The target is a PIN domain-containing protein from Betaproteobacteria, and the binder is a 72-residue minibinder.

Target sequence: MRTPATALPTVILDTNAVLDWLVFRNPEFKPIAAAIVGGDLRWIATPWMREELDQVLTRGHLDAWLHDRADIDAHWSQHCTMQQAPAPAGPPGRLRCSDPDDQPFIDLARAAGARWLISRDRAVLKLARRLREHGVAVIPPGAWRPLVEAG

Starting binder: MKFAEYLSEEFLEKAVKSLKKSFAKEGITFKNNEEFLEYVQKEAKKDDNGSSVKGQLFYLMSEVLKLLMKRQ

The predicted pose of the binder on its target:
Amino acid sequence: MRTPATALPTVILDTNAVLDWLVFRNPEFKPIAAAIVGGDLRWIATPWMREELDQVLTRGHLDAWLHDRADIDAHWSQHCTMQQAPAPAGPPGRLRCSDPDDQPFIDLARAAGARWLISRDRAVLKLARRLREHGVAVIPPGAWRPLVEAG
Amino acid sequence: MKFAEYLSEEFLEKAVKSLKKSFAKEGITFKNNEEFLEYVQKEAKKDDNGSSVKGQLFYLMSEVLKLLMKRQ
């Protein structure tokens, strides 16, 4: 029996992970993408994270990969659960990222109890052990594997 | 699987051509792919925090260029 939607493990994708999935179509992303589309993972984001993606898509240097901007928008609206940025419950403490542009991903992962934060970013990876203490695994897209299912 | 190796040579040629057009609209042109590669590598290194999306995109451009140049 699959996990009900409200109990699904939660995943957060950094901006490059979204680009790998929806723009560059990197095959490495196929297992995560299948899990999100198939309803086995709950992908969450904040409006700030969507705005960052929109700014990247607007810069124009992705024309060879951007066949239809509306397709990206549709995938987001169909499969991403949007949430407000978490209120600062206190200082980030040991979870402060050296890159302030990465902090929103870390803050959401902590506040939402995300199971995974998908990133290759060095500044985020430096926090991997500390995020693990909060139950969040920071992994690159190629390392993600679905939870065990009877074959 | 390394980044961009899943892309065909035909797509890499098209992508590099599209990139050159995009930069030309901003008044930036290149004599050859080696000059283009040098430019995008310099831009990728301007990432003052090591994780800006813009810097990561320039890095991706450099990987596409290197792969195309190697396959030719």

The target's site combines exposed rings (F24, H61, W65) with a more polar region around T15, N16, E52 and D121. In the starting design, the binder's first helix lies along target H61, A64 and W65. Its third helix runs from target T15, E52 and V56 toward F24 and W65, while binder Y6, in the N-terminal loop, meets target residues 24 to 27. All structures and binding effects described here are computed, not measured in a laboratory.

## Variant 1: positions 26 and 53

E26→K/V53→R is predicted to diminish binding relative to the starting design, and gives no reliable pose. Binder V53 had packed against target T15, E52 and V56, where arginine may be too long or polar. Lysine replaces a glutamate that only grazed target H61, and could be repelled by nearby target R59.

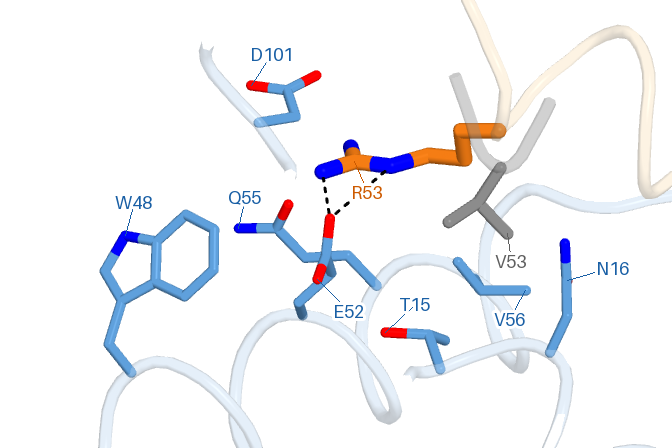
V53→R near target T15, E52 and V56, with the old side chain gray, the new one orange and target residues blue. Only one of the repeated predictions is pictured each time, with dashes for its possible hydrogen bonds; the text follows the consensus of the predictions, so the two can differ.

## Variant 2: positions 11 and 26

F11→W/E26→L is predicted to be deleterious, with an uncertain placement on the target. Binder F11 had rested against target W65, and a larger ring may crowd that contact. The loss of the acid at binder position 26 could also contribute.

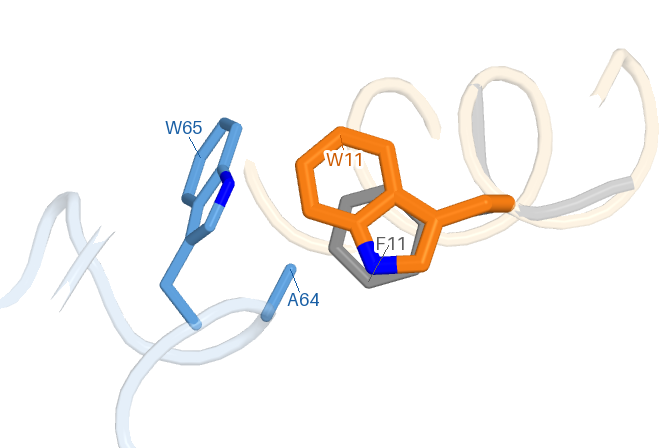
F11→W beside target A64 and W65, with the variant laid onto the earlier pose.

## Variant 3: positions 19, 22, 23 and 59

L19→M/S22→A/F23→H/Y59→S is predicted to boost binding greatly and becomes the working design. Binder M19 reaches target W65, whereas leucine lay against H61. Binder A22 gives up serine's hydrogen bond to target H61 but packs against both G60 and H61. Binder H23 keeps the ring contact with H61, and position 59 stays off the interface.

Elsewhere, binder E26 forms a salt bridge with target R59 and binder L57 meets target L62, while binder Y6 loses its contacts with target residues 24 to 26. The helices may be seated better, but no single mutation can be credited.

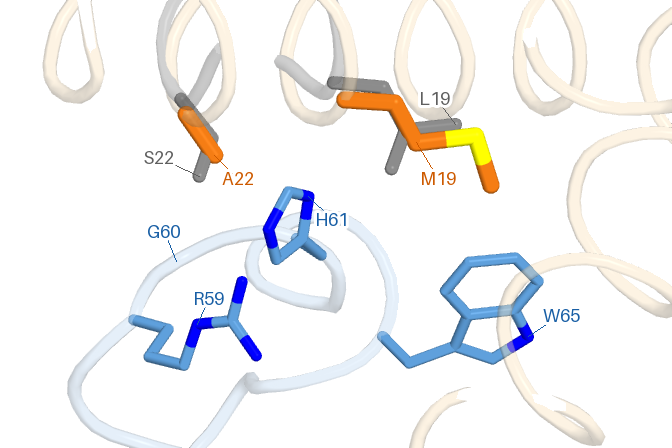
S22→A and L19→M near target R59, G60, H61 and W65, with the old binder laid onto the new pose.

## Variant 4: positions 52 and 53

S52→G/V53→L is predicted to be beneficial and is carried forward. Valine in the working design packed only against target T15, and the longer leucine also reaches E52. Binder G52 makes little contact, but its neighbor S51 now settles against target D121 and R122, possibly because glycine lets the loop bend more freely.

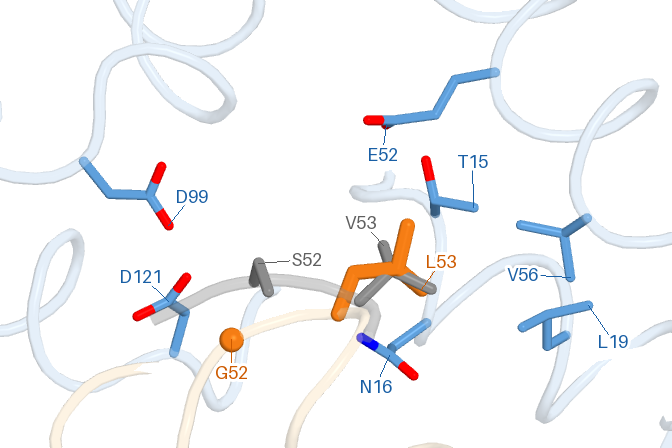
V53→L and S52→G among target T15, N16, E52 and D121.

## Variant 5: positions 30, 42 and 58

With F30→L/K42→E/F58→Y, predicted binding falls. None of the original residues steadily touches the target, and binder Y58 only brushes target R59 and H61. Binder E26 and L57 actually gain contacts, so the interface does not explain the decline. The binder's own packing may suffer.

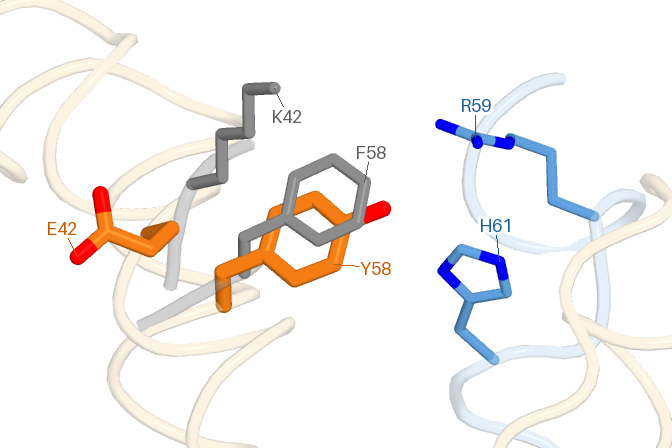
F58→Y and K42→E, shown with target R59 and H61.

## Variant 6: positions 19 and 23

M19→N/H23→N is predicted to be strongly deleterious, and no dependable pose emerges. Binder M19 and H23 had covered target W65 and H61, respectively. Short, polar asparagines probably offer these rings too little packing surface.

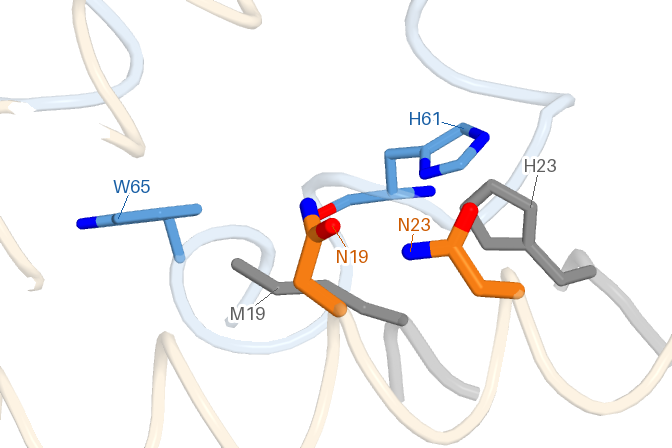
M19→N and H23→N beside target H61 and W65.

## Variant 7: positions 3, 18 and 52

F3→Q/S18→Y/G52→Y sharply diminishes predicted binding and leaves the pose unresolved. Glutamine removes the binder ring that lay against target F24. The tyrosines replace small residues that skim the target near G60 to A64 and near N16 and D121, where added bulk may hold the proteins apart.

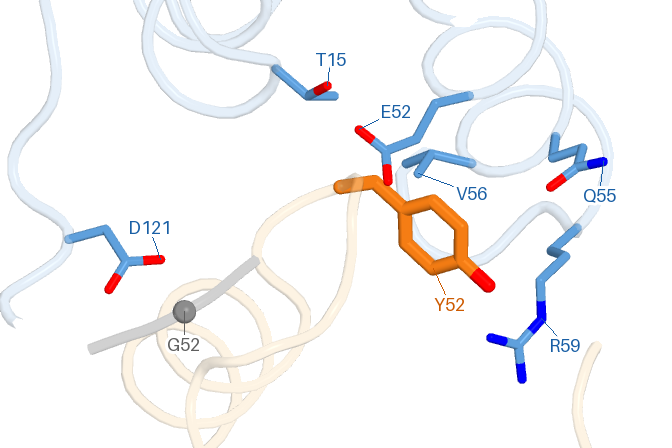
G52→Y near target E52, V56 and D121, with the variant laid onto the earlier pose.

## Variant 8: positions 11 and 53

A large loss of binding is predicted for F11→L/L53→W, which cannot be placed with confidence. Leucine removes the binder's aromatic contact with target A64 and W65. Tryptophan may be too broad for the space that binder L53 occupies beside target T15 and E52.

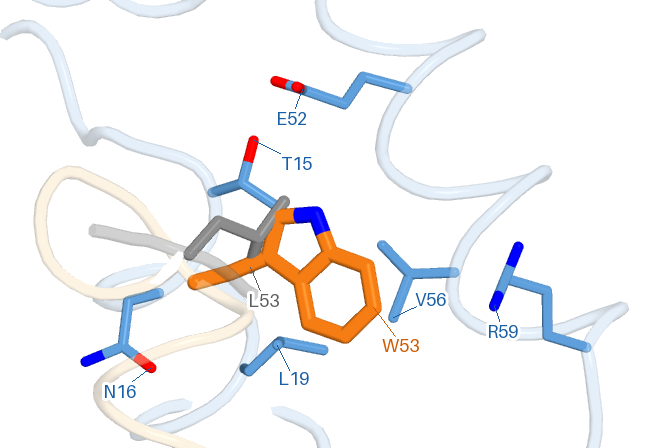
L53→W among target T15, N16, E52 and V56.

## Variant 9: positions 18, 19 and 23

S18→A/M19→Q/H23→F is predicted to be deleterious. Binder Q19 loses methionine's packing against target W65 and only grazes H61, which seems the likeliest cause. Binder F23 still meets target H61, and A18 remains peripheral. A new hydrogen bond from binder E26 to target H61 does not appear to compensate.

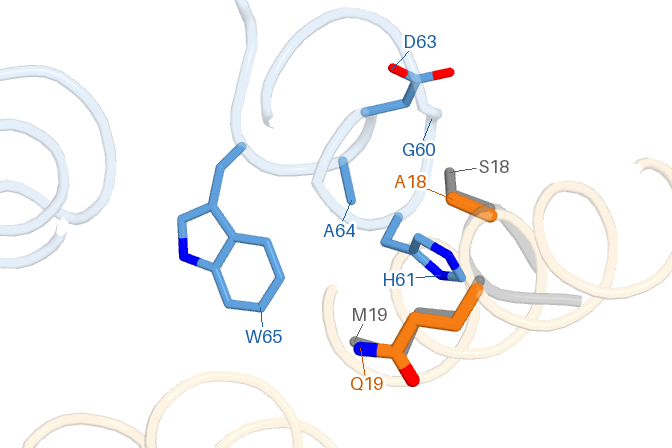
S18→A and M19→Q near target H61, A64 and W65.

## Variant 10: positions 11, 14 and 25

F11→L/K14→E/K25→H is predicted to diminish binding substantially, although the contacts change too little to explain it. Binder L11 still meets target A64 and W65, and H25 loses only lysine's faint contact with target T58 and R59. Leucine may cover W65 less well than a ring, or binder E14, still skimming target A64, may be repelled by nearby D63.

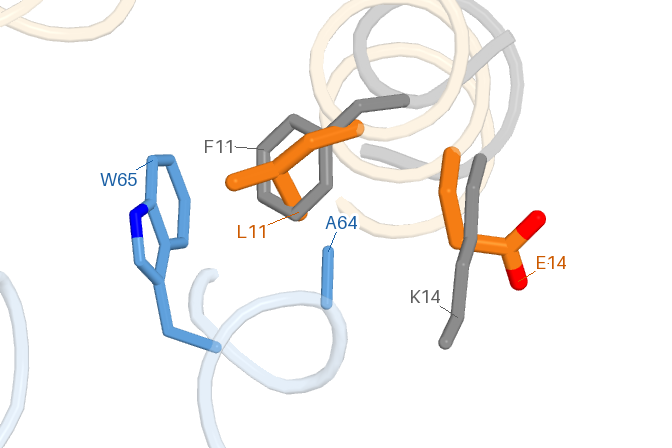
F11→L and K14→E beside target A64 and W65.

## Variant 11: positions 3, 7, 14 and 60

For F3→L/L7→S/K14→F/L60→M, the predicted effect is strongly deleterious. Binder position 3 loses its packing against target F24, and position 7 its light touch on W65. Binder F14 gains packing against target A64, while M60 keeps leucine's partners, F24 and W65. A looser N-terminal loop may be responsible, along with binder K54 now lying near the like-charged target R59.

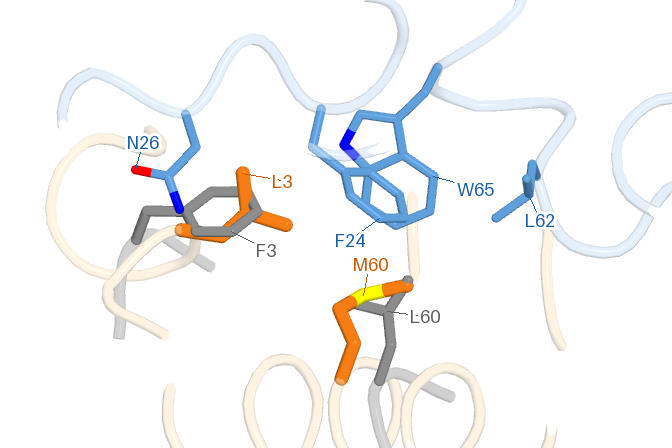
L60→M and F3→L near target F24, N26 and W65.

## Variant 12: positions 7, 53 and 57

L7→Y/L53→V/L57→F lowers predicted binding. Binder Y7 gains packing and a hydrogen bond with target W65, and F57 keeps leucine's contacts with target V56 and L62. Binder V53 retains target T15 but trades E52 for V56. Binder S51 loses its hold on target D121 and R122, which may outweigh both the Y7 gain and a new backbone hydrogen bond from binder G52 to D121.

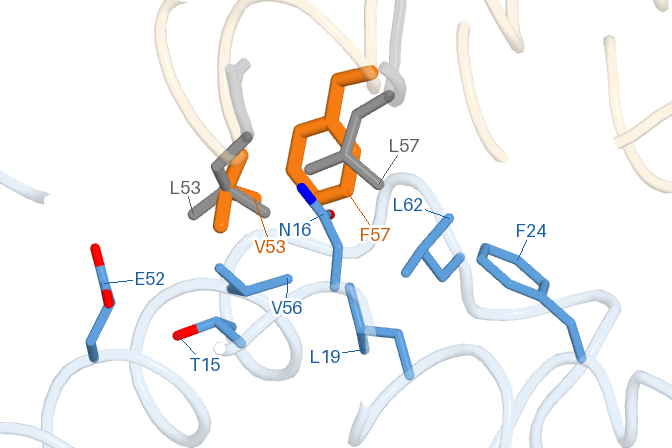
L53→V and L57→F near target T15, E52, V56 and L62.

## Variant 13: positions 15 and 19

A15→T/M19→Y is predicted to weaken binding markedly. The threonine still touches target W65, but the tyrosine lies against target H61 instead of W65. Binder V64 also loses W65, while binder F3 and L7 gain it. The bulkier pair may disturb the fit around this tryptophan.

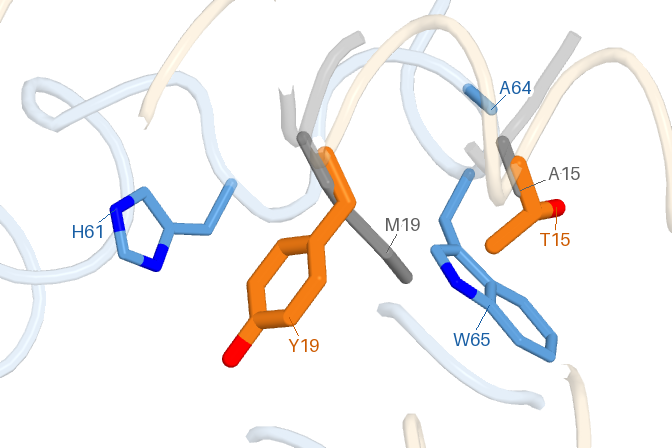
A15→T and M19→Y beside target H61, A64 and W65.

## Variant 14: positions 15 and 52

A15→R/G52→S is predicted to be highly deleterious, with no trustworthy pose. Binder A15 had sat directly against target W65, probably leaving little room for arginine. Serine at binder position 52 was compatible with a defined pose earlier, making arginine the stronger suspect.

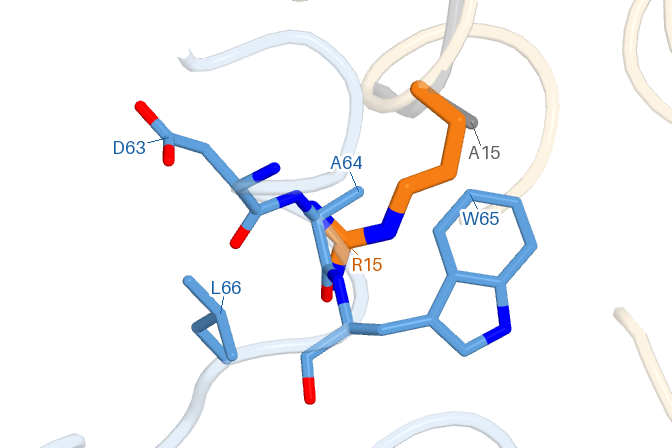
A15→R near target D63, A64 and W65, with the variant laid onto the earlier pose.

## Variant 15: positions 18, 22, 49 and 60

Predicted binding drops steeply with S18→T/A22→P/N49→L/L60→Y, and the pose is uncertain. Proline may distort the binder helix where A22 met target G60 and H61. Tyrosine may overfill the space that binder L60 held between target F24 and W65. Binder positions 18 and 49 had little or no contact to lose.

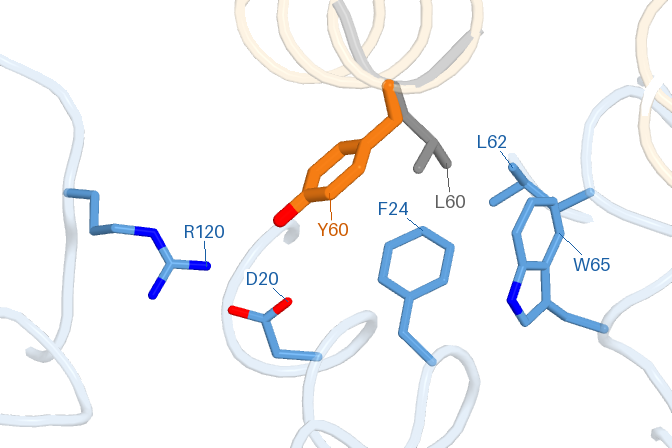
L60→Y near target F24, L62 and W65, with the variant laid onto the earlier pose.

## Variant 16: positions 2, 18 and 48

K2→P/S18→A/D48→P is predicted to boost binding and becomes the working design. Binder P2 packs against target N26, where lysine made no steady contact. Binder F3 adds target P27, and binder M19 adds H61. Binder A18 stays peripheral and P48 off the interface. The prolines may stiffen their loops and alanine may favor the helix, though these effects cannot be separated.

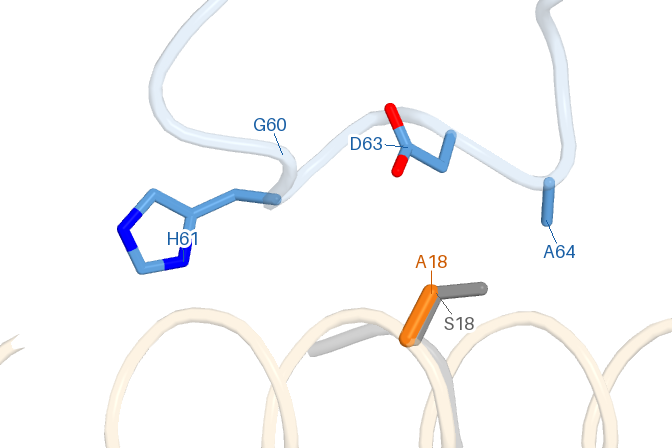
S18→A near target G60, H61, D63 and A64.

## Variant 17: positions 4, 6, 19 and 42

A4→L/Y6→K/M19→I/K42→E is predicted to diminish binding severely, and yields no convincing pose. Of the replaced binder residues, only M19 steadily touched the target, spanning H61 and W65. Shorter, branched isoleucine may not bridge those rings, although the other mutations could affect the binder's fold.

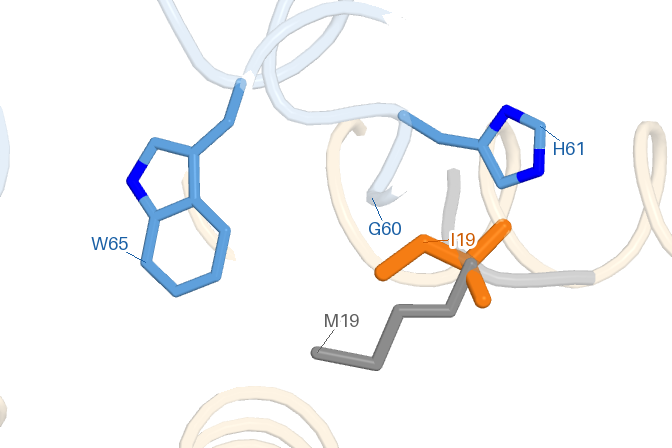
M19→I near target G60, H61 and W65.

## The final design

The best design overall is variant 16, which combines its mutations with those of variants 3 and 4. It has a confidently modelled interface and is predicted to bind far better than the start.

Final binder: MPFAEYLSEEFLEKAVKAMKKAHAKEGITFKNNEEFLEYVQKEAKKDPNGSGLKGQLFSLMSEVLKLLMKRQ

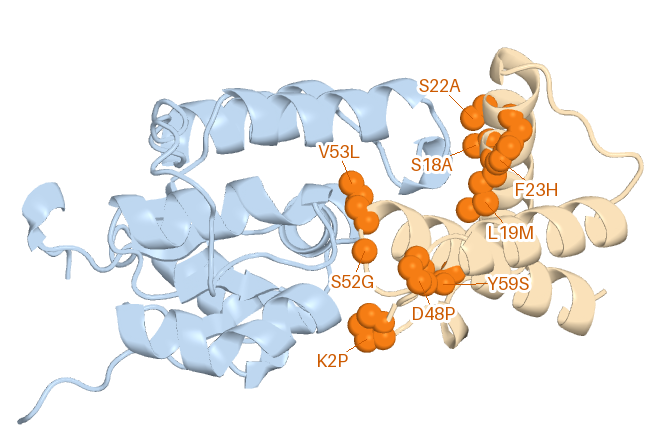
The whole final complex, with the target pale blue, the binder pale orange and side chains that differ from the start as orange spheres.

## What the target favors

The predictions favor close, mostly nonpolar packing around target W65, supplied by binder M1, F11, A15, M19, L60 and V64. The preferred pattern is phenylalanine at 11, a small side chain at 15 and flexible methionine at 19. Binder M19 also meets target H61, together with small A22, the H23 ring and M61, while acidic binder E26 pairs with target R59.

At one edge, binder P2 meets target N26 and aromatic F3 covers target residues 24 to 27. At the other, medium-sized aliphatic side chains suit the site: binder L53 against target T15 and E52, and L57 against V56 and L62. Polar binder Q56 rests against target N16, and S51, next to G52, hydrogen bonds to target D121 and the R122 backbone.

The predictions argue against extra bulk at binder positions 15, 52 and 60, arginine or tryptophan at 53, proline at 22, and replacing F3, F11 or M19. Every mutation was tested alongside others, so these preferences are inferences from combinations.